Q: The target is AclJ from Actinomycetes, and the binder is an antibody Fv.

Target sequence: MSPMMYLPDEEDPDTIYVFASKAGAPTNPDWYYNLVTAGEAEIERGTEQYAVTVGEVTGEERDLLFAEQARRYPGFADYAEKTAGIRTIPVLALRRR

Starting design: VH: EVQLVESGGGLVQPGGSLRLSCAASGFDIEDYSIHWVRQAPGKGLEWVAEFIPFYDFIYYADSVKGRFTISADTSKNTAYLQMNSLRAEDTAVYYCARLYREIIGFSGEPNSDYWGQGTLVTVSS VL: DIQMTQSPSSLSASVGDRVTITCRASQSISNDLAWYQQKPGKAPKLLIYSASSLESGVPSRFSGSRSGTDFTLTISSLQPEDFATYYCQQNYNAIITFGQGTKVEIK

Co-folded model of the target and the binder:
């Protein structure tokens, strides 16, 4: 599983968000299905390694999180453009267990 | 042991070109954000460029856009900075760095900050 | 670009002194601020990431804090090896910027 950029939650330091962008490919990456199916994972963040639970973010909340990531890294806006009309790039919340 | 080794610095005339190399060992550059940061003699640090290979993201400081190109050859585990249309104000020590970014991993390797020793570029008539 | 205004540009201090260095961001950058130490002829060394998190192997006399867009690096009791130049760095978005640096000198 490749490394992933994440967006920290503004208020909860134990929550981060990851984006199943697959460089704008028309299908979701395999890791998205693996994480959703497992419901948990172990991640490395900074100098720590710890367990997380997996939740999918949908609707307006998903859109706000994606827009914020794209504002910080414009390359994500390019991915959204490439996938427009094909798929909605999933957003997963990873919460420290 | 993680190492970054810069090379290719030297003396060049204004308007000239130079290519810097950053040879990485102890990690795969395709898995990390790779940066160039420069420091003019007696001055502070200035970020120059970033390549995030696993997203194919490339970003530049305004001072170098259109003149510098960052790239990598993952088969050689080496990043590059192609510098064109060089100016006197580009004179600096150029560092290659693996800087801290908001990245999670799954490989057991910590997301730590690493810098090379720097290579001097002098742009002078 | 996000500008980082660092102060003071230099200071003189004695071993044992409490030293503070500040950085102000030109906009909100959340906690996405790092502090670096650089000694002459050497590459910068990361001290603090995410405004207040201590990098591995960095002595506990170093600490970072945030109040809005103002960030502070504190050295609680200055040691001989702490005479160096310190830089703040924002990593909030795709473009990274450094403060201009603070040189900490022996009084």
């Amino acid at each position: 599983m490749s490394p992933m950029m994440y967006l920290p939650d503004e208020e909860d330091p134990d929550t981060i968000y990851v984006f199943a962008s697959k460089a704008g490919a028309p299908t979701n990456p395999d890791w998205y299905y693996n994480l959703v199916t497992a419901g948990e994972a172990e991640i490395e963040r900074g100098t720590e390694q710890y367990a997380v639970t997996v939740g999918e973010v949908t609707g307006e909340e998903r859109d706000l999180l994606f827009a914020e990531q794209a504002r910080r890294y414009p390359g994500f806006a390019d991915y959204a453009e490439k996938t427009a009309g094909i798929r909605t790039i999933p957003v997963l919340a990873l919460r420290r267990r | 042991e993680v190492q970054l080794v810069e090379s290719g610095g030297g003396l060049v005339q204004p308007g000239g070109s130079l290519r810097l190399s950053c040879a990485a060992s102890g990690f795969d550059i395709e898995d990390y954000s790779i940066h160039w940061v420069r420091q003019a003699p007696g001055k502070g640090l200035e970020w120059v460029a970033e390549f995030i290979p696993f997203y194919d993201f490339i970003y530049y400081a305004d001072s170098v856009k259109g003149r510098f190109t960052i790239s990598a050859d993952t088969s050689k585990n080496t990043a590059y900075l192609q510098m064109n249309s060089l100016r006197a104000e580009d004179t600096a020590v150029y560092y290659c760095a693996r800087l801290y970014r908001e990245i999670i991993g799954f490989s057991g390797e910590p997301n730590s900050d690493y810098w090379g020793q720097g290579t001097l570029v002098t742009v002078s008539s | 670009d996000i500008q980082m205004t660092q102060s003071p540009s230099s200071l003189s201090a004695s071993v044992g002194d409490r030293v503070t260095i500040t950085c102000r961001a030109s906009q909100s950058i959340s906690n996405d601020l790092a502090w670096y130490q650089q000694k002459p002829g050497k590459a910068p060394k990361l001290l603090i990431y995410s405004a207040s998190s201590l990098e591995s192997g960095v002595p506990s006399r170093f600490s970072g804090s945030r109040s809005g867009t103002d960030f502070t690096l504190t050295i609680s009791s200055l040691q001989p090896e702490d005479f160096a130049t310190y830089y703040c760095q924002q990593n909030y978005n795709a473009i990274i910027t450094f403060g201009q640096g603070t040189k900490v000198e022996i009084k």

How does the antibody sit?

A: Heavy CDR3 pairs its backbone with target M4, Y6 and E44. The aromatic residues of heavy CDR2 cover target P3, M5 and the helical patch from P74 to Y79, while the light chain gathers around target R72. All structures and changes in binding here come from computation, not measurement. Numbering is sequential along each chain; binder residues are marked heavy or light, and the rest are the target's. Each variant is compared with the template, the best design so far.

Q: What comes of heavy Y55F/P110D with light N91W/Y92K?

A: It underperforms in silico. Without its hydroxyl, heavy F55 loses the hydrogen bond to the target M5 backbone. Light K92 gives up hydrogen bonds to E68 and R71 and puts a positive charge near R72, which probably repels it. The other substituted residues make little contact.

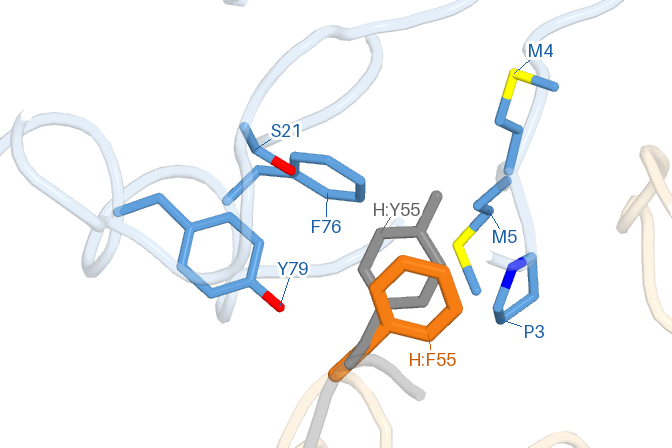
Heavy Y55F near target M5 and Y79, with the old side chain gray, the new one orange and target residues blue. Here and below, any dashes link polar atoms that lie close in one sampled model; the discussion ignores those that don't recur across predictions.

Q: And heavy F57M/Y59L/E109N with light N93E?

A: This is expected to be a weaker binder. Heavy M57 stays on the helical patch but leaves target M5, and heavy L59 loses the tyrosine's hold on P74 and G75. A new salt bridge from light E93 to R71 apparently fails to compensate.

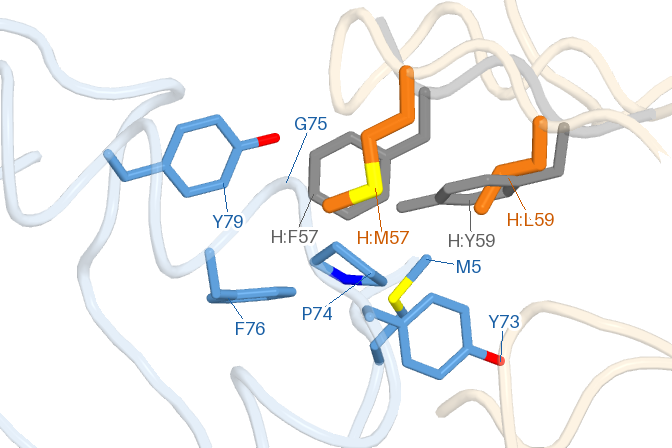
Heavy F57M/Y59L beside target M5, P74 and G75.

Q: What about heavy I104V/G105Y?

A: It outperforms the start in silico and becomes the template. Both CDR3 positions keep their backbone hydrogen bonds. The smaller heavy V104 still rests against target M4, Y6 and R45, while heavy Y105 adds a side chain against P3. Aromatic rings pack well on proline, which may help, though neither substitution is tested alone.

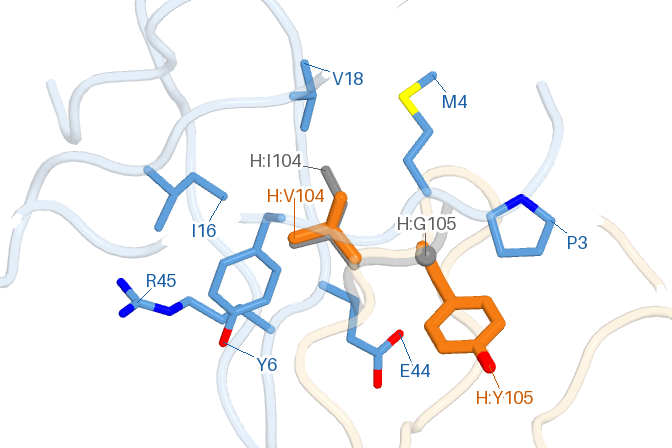
Heavy I104V/G105Y among target P3, M4, Y6 and E44.

Q: How does heavy F54I/Y105V with light Y92R/N93S fare?

A: It is expected to be a much weaker binder. Heavy I54 only grazes target P3, although heavy V105 still meets it. Light R92 forms salt bridges with E10 and E68 but lies near the positive R71 and R72, a likely cost. Light S93 keeps contact with R72, while light D32 loses its salt bridge there.

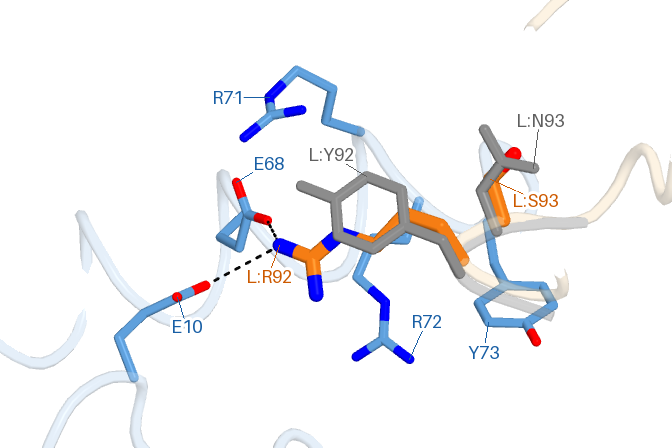
Light Y92R/N93S near target E10, E68, R71 and R72.

Q: And heavy Y55E/F106I/S107N with light N93I?

A: A stronger binder is expected, and this becomes the template. Heavy E55 trades some of the ring's contacts for hydrogen bonds to target S21 and Y79, whose hydroxyls suit a carboxylate. Heavy I106 gains backbone pairing with S2 and touches L35. Heavy N107 makes little contact, and light I93 remains against R72. The credit cannot be divided among them.

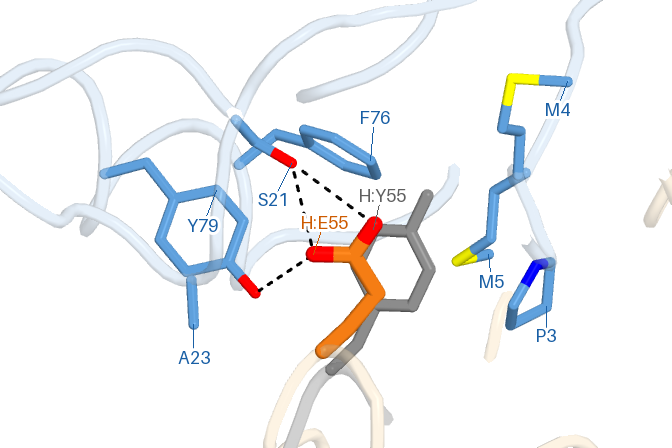
Heavy Y55E beside target M5, S21 and Y79.

Q: What does heavy E55R/I106Y do?

A: In silico, it underperforms the template. Heavy R55 loses the side-chain hydrogen bonds to target S21 and Y79, plausibly because arginine cannot accept them. Heavy Y106 reaches W31 and A41 but leaves M4.

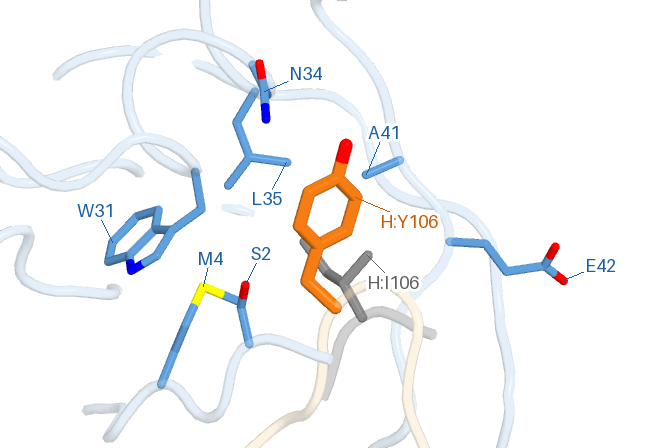
Heavy I106Y among target M4, W31, L35 and A41.

Q: How about heavy S33T/F54E/E55Y/P110K?

A: That underperforms by a wide margin in silico. Heavy E54 loses the packing on target P3 and M5, a nonpolar surface that probably suits a charge poorly. Heavy Y55 regains its old contacts at the expense of the S21 bond, and heavy K110 leaves T47. Heavy position 33 has no lasting contact either way.

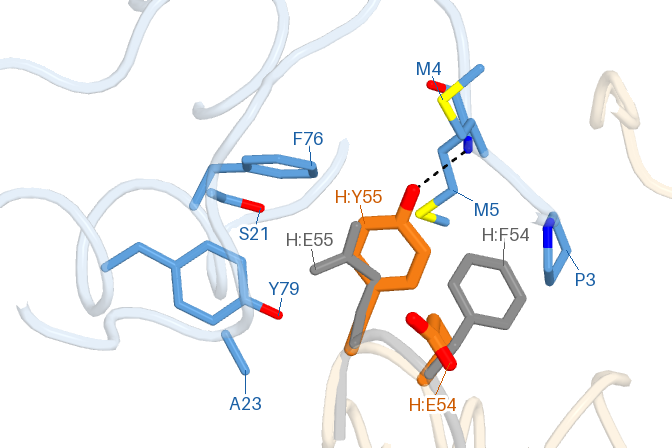
Heavy F54E/E55Y near target P3, M5, S21 and Y79.

Q: And heavy F54E/V104W/Y105I/P110K?

A: A far weaker binder is expected. Heavy positions 54 and 110 again lose their packing, and CDR3 slips in register: heavy I105 takes over the backbone pairing with target M4 and lets go of E44, while heavy W104 lies over P3, M4 and M5. Tryptophan's bulk may drive the shift.

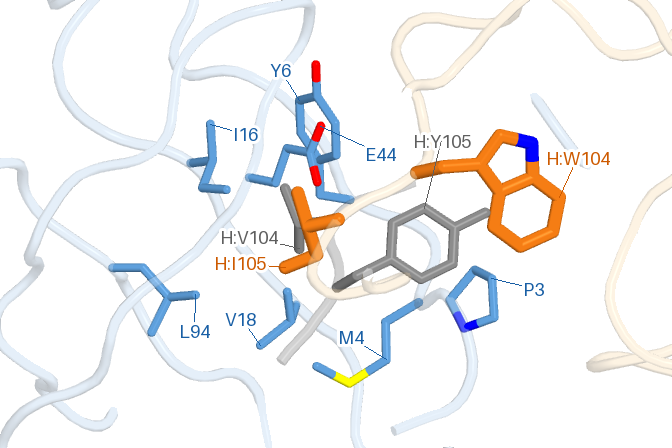
Heavy V104W/Y105I among target P3, M4, Y6 and I16.

Q: What happens with heavy I106F/N107G and light D32S/I93T?

A: It performs about the same in silico, so the template stays. Heavy F106 adds packing on target A41 and I43, heavy G107 bonds to E44 through its backbone, and light T93 still meets R72. However, light S32 loses the R72 salt bridge and heavy E55 its S21 bond. Gains and losses may cancel.

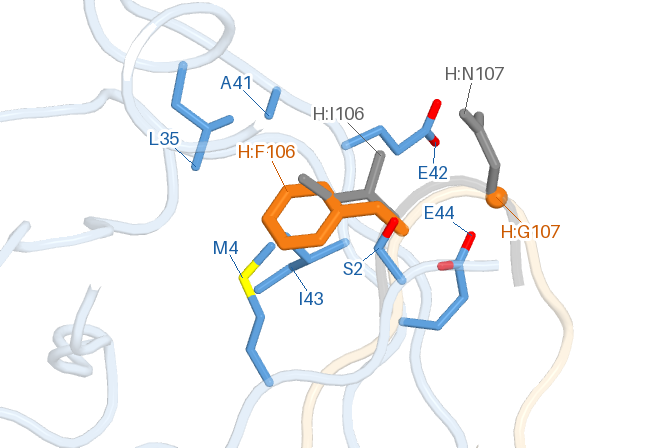
Heavy I106F/N107G near target A41, I43 and E44.

Q: What of heavy I103Y/V104W?

A: It underperforms sharply in silico. Heavy W104 gives up the backbone pairing with target M4 and the valine's pocket between M4, Y6, I16 and R45, settling on M5 instead. Heavy Y103 moves from P3 to Y6 and P8, again suggesting a displaced loop.

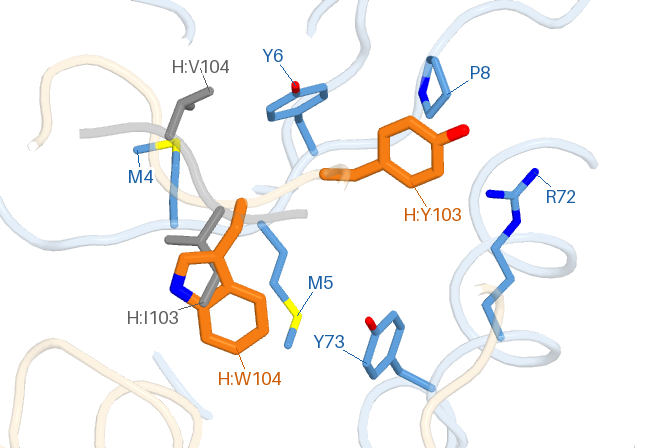
Heavy I103Y/V104W near target M5, Y6 and P8, with the old binder laid onto the new pose.

Q: And heavy F54L/Y59E?

A: This variant is expected to be a weaker binder. Heavy L54 keeps target P3 but loses M5, and heavy E59 comes away from P74 and G75. Nearby heavy F57 also loses M5 and F76, so the CDR2 rings may support one another.

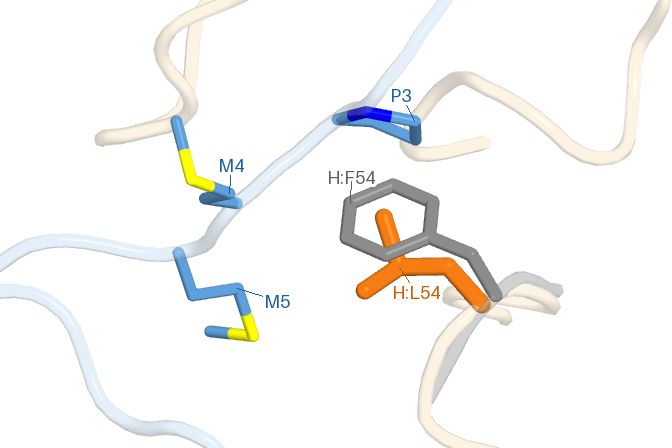
Heavy F54L beside target P3, M4 and M5.

Q: How does heavy F54L/F57W/V104W with light Y49K compare?

A: In silico it greatly underperforms. Here heavy W104 does enter the pocket, reaching target V18 and L94, and heavy W57 adds a hydrogen bond to Y79, so their contacts do not explain the drop. The visible losses include heavy L54, which only brushes P3, and framework residue light K49, which loses the tyrosine's grip on G46 and T47.

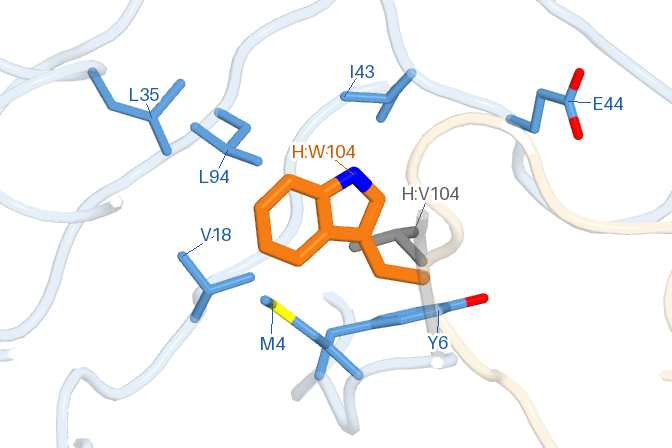
Heavy V104W among target M4, Y6, V18, I43 and L94.

Q: What about heavy V104W/N111Y?

A: It is expected to be a much weaker binder. Heavy W104 sits outside the pocket on target M5, and heavy Y111 loses backbone pairing with G46. Every variant with this tryptophan fares far worse, suggesting that it is costly wherever it settles, though it never appears alone.

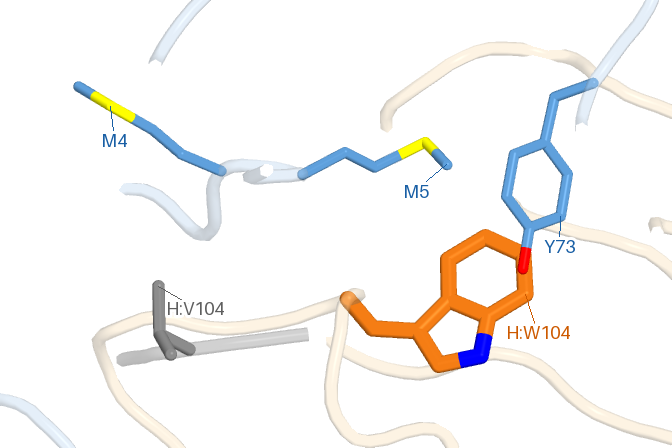
Heavy V104W near target M4, M5 and Y73, with the old binder laid onto the new pose.

Q: And light S30R/N91H?

A: It outperforms the template in silico and replaces it. In CDR1, where light S30 has no lasting contact, arginine reaches target E10, forming a salt bridge and a hydrogen bond to its backbone. Light position 91 only skims Y73 before and after, so the arginine is the likelier contributor, although it is not isolated.

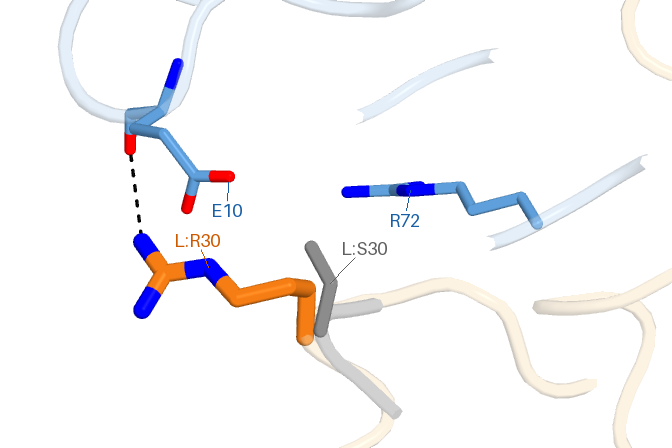
Light S30R with target E10 and R72.

Q: What does heavy Y100E/N107H do?

A: The pair underperforms in silico and is not kept. Heavy E100 loses the hydrogen bond to target Y6, and light Y49 loses its packing on G46 and T47. These losses seem to outweigh a new bond from the heavy H107 backbone to E44.

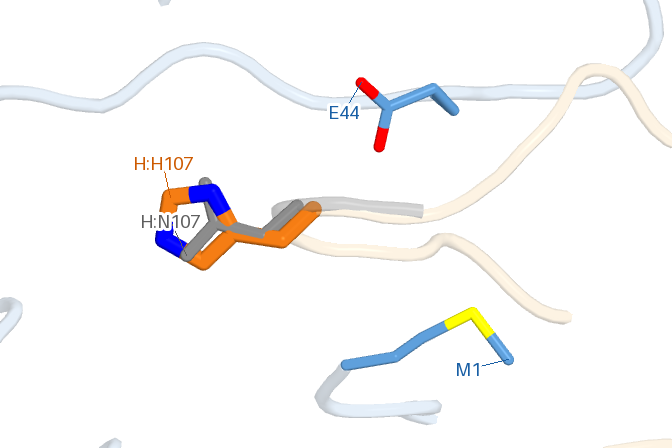
Heavy N107H near target M1 and E44.

Q: Which design is best overall?

A: The one carrying heavy Y55E/I104V/G105Y/F106I/S107N and light S30R/N91H/N93I. It is expected to be a far stronger binder than the start, and its interface is predicted with confidence.

Final design: VH: EVQLVESGGGLVQPGGSLRLSCAASGFDIEDYSIHWVRQAPGKGLEWVAEFIPFEDFIYYADSVKGRFTISADTSKNTAYLQMNSLRAEDTAVYYCARLYREIVYINGEPNSDYWGQGTLVTVSS VL: DIQMTQSPSSLSASVGDRVTITCRASQSIRNDLAWYQQKPGKAPKLLIYSASSLESGVPSRFSGSRSGTDFTLTISSLQPEDFATYYCQQHYIAIITFGQGTKVEIK

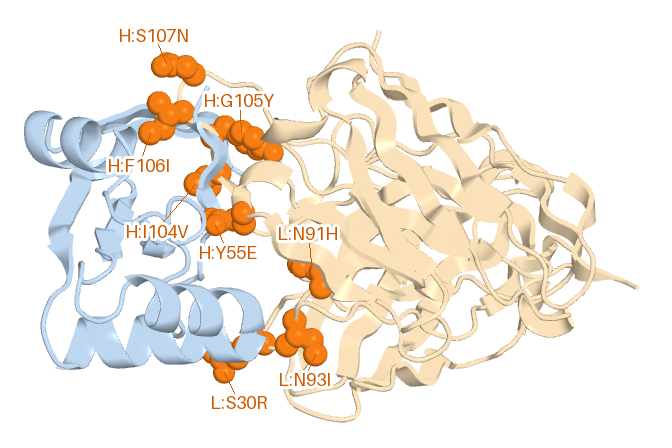
The whole final complex, with the target pale blue, the binder pale orange and side chains that differ from the start as orange spheres.

Q: What does this target want from a binder?

A: The predictions favor a heavy CDR3 whose backbone pairs with target S2, M4, Y6, E44 and G46. That goes with a compact, branched side chain at heavy 104, tyrosine over P3 at heavy 105, and isoleucine or phenylalanine at heavy 106. They also favor keeping the rings of heavy F54, F57, Y59 and Y100 and light Y49 and Y92. Polar groups do best with a clear partner: heavy E55 with target S21 and Y79, and light R30 with E10.

Because the substitutions come in groups, each preference is an inference. With that caution, the predictions argue against tryptophan at heavy 104, aliphatic or charged replacements at heavy 54 and 59, and a positive charge at light 92 beside target R72.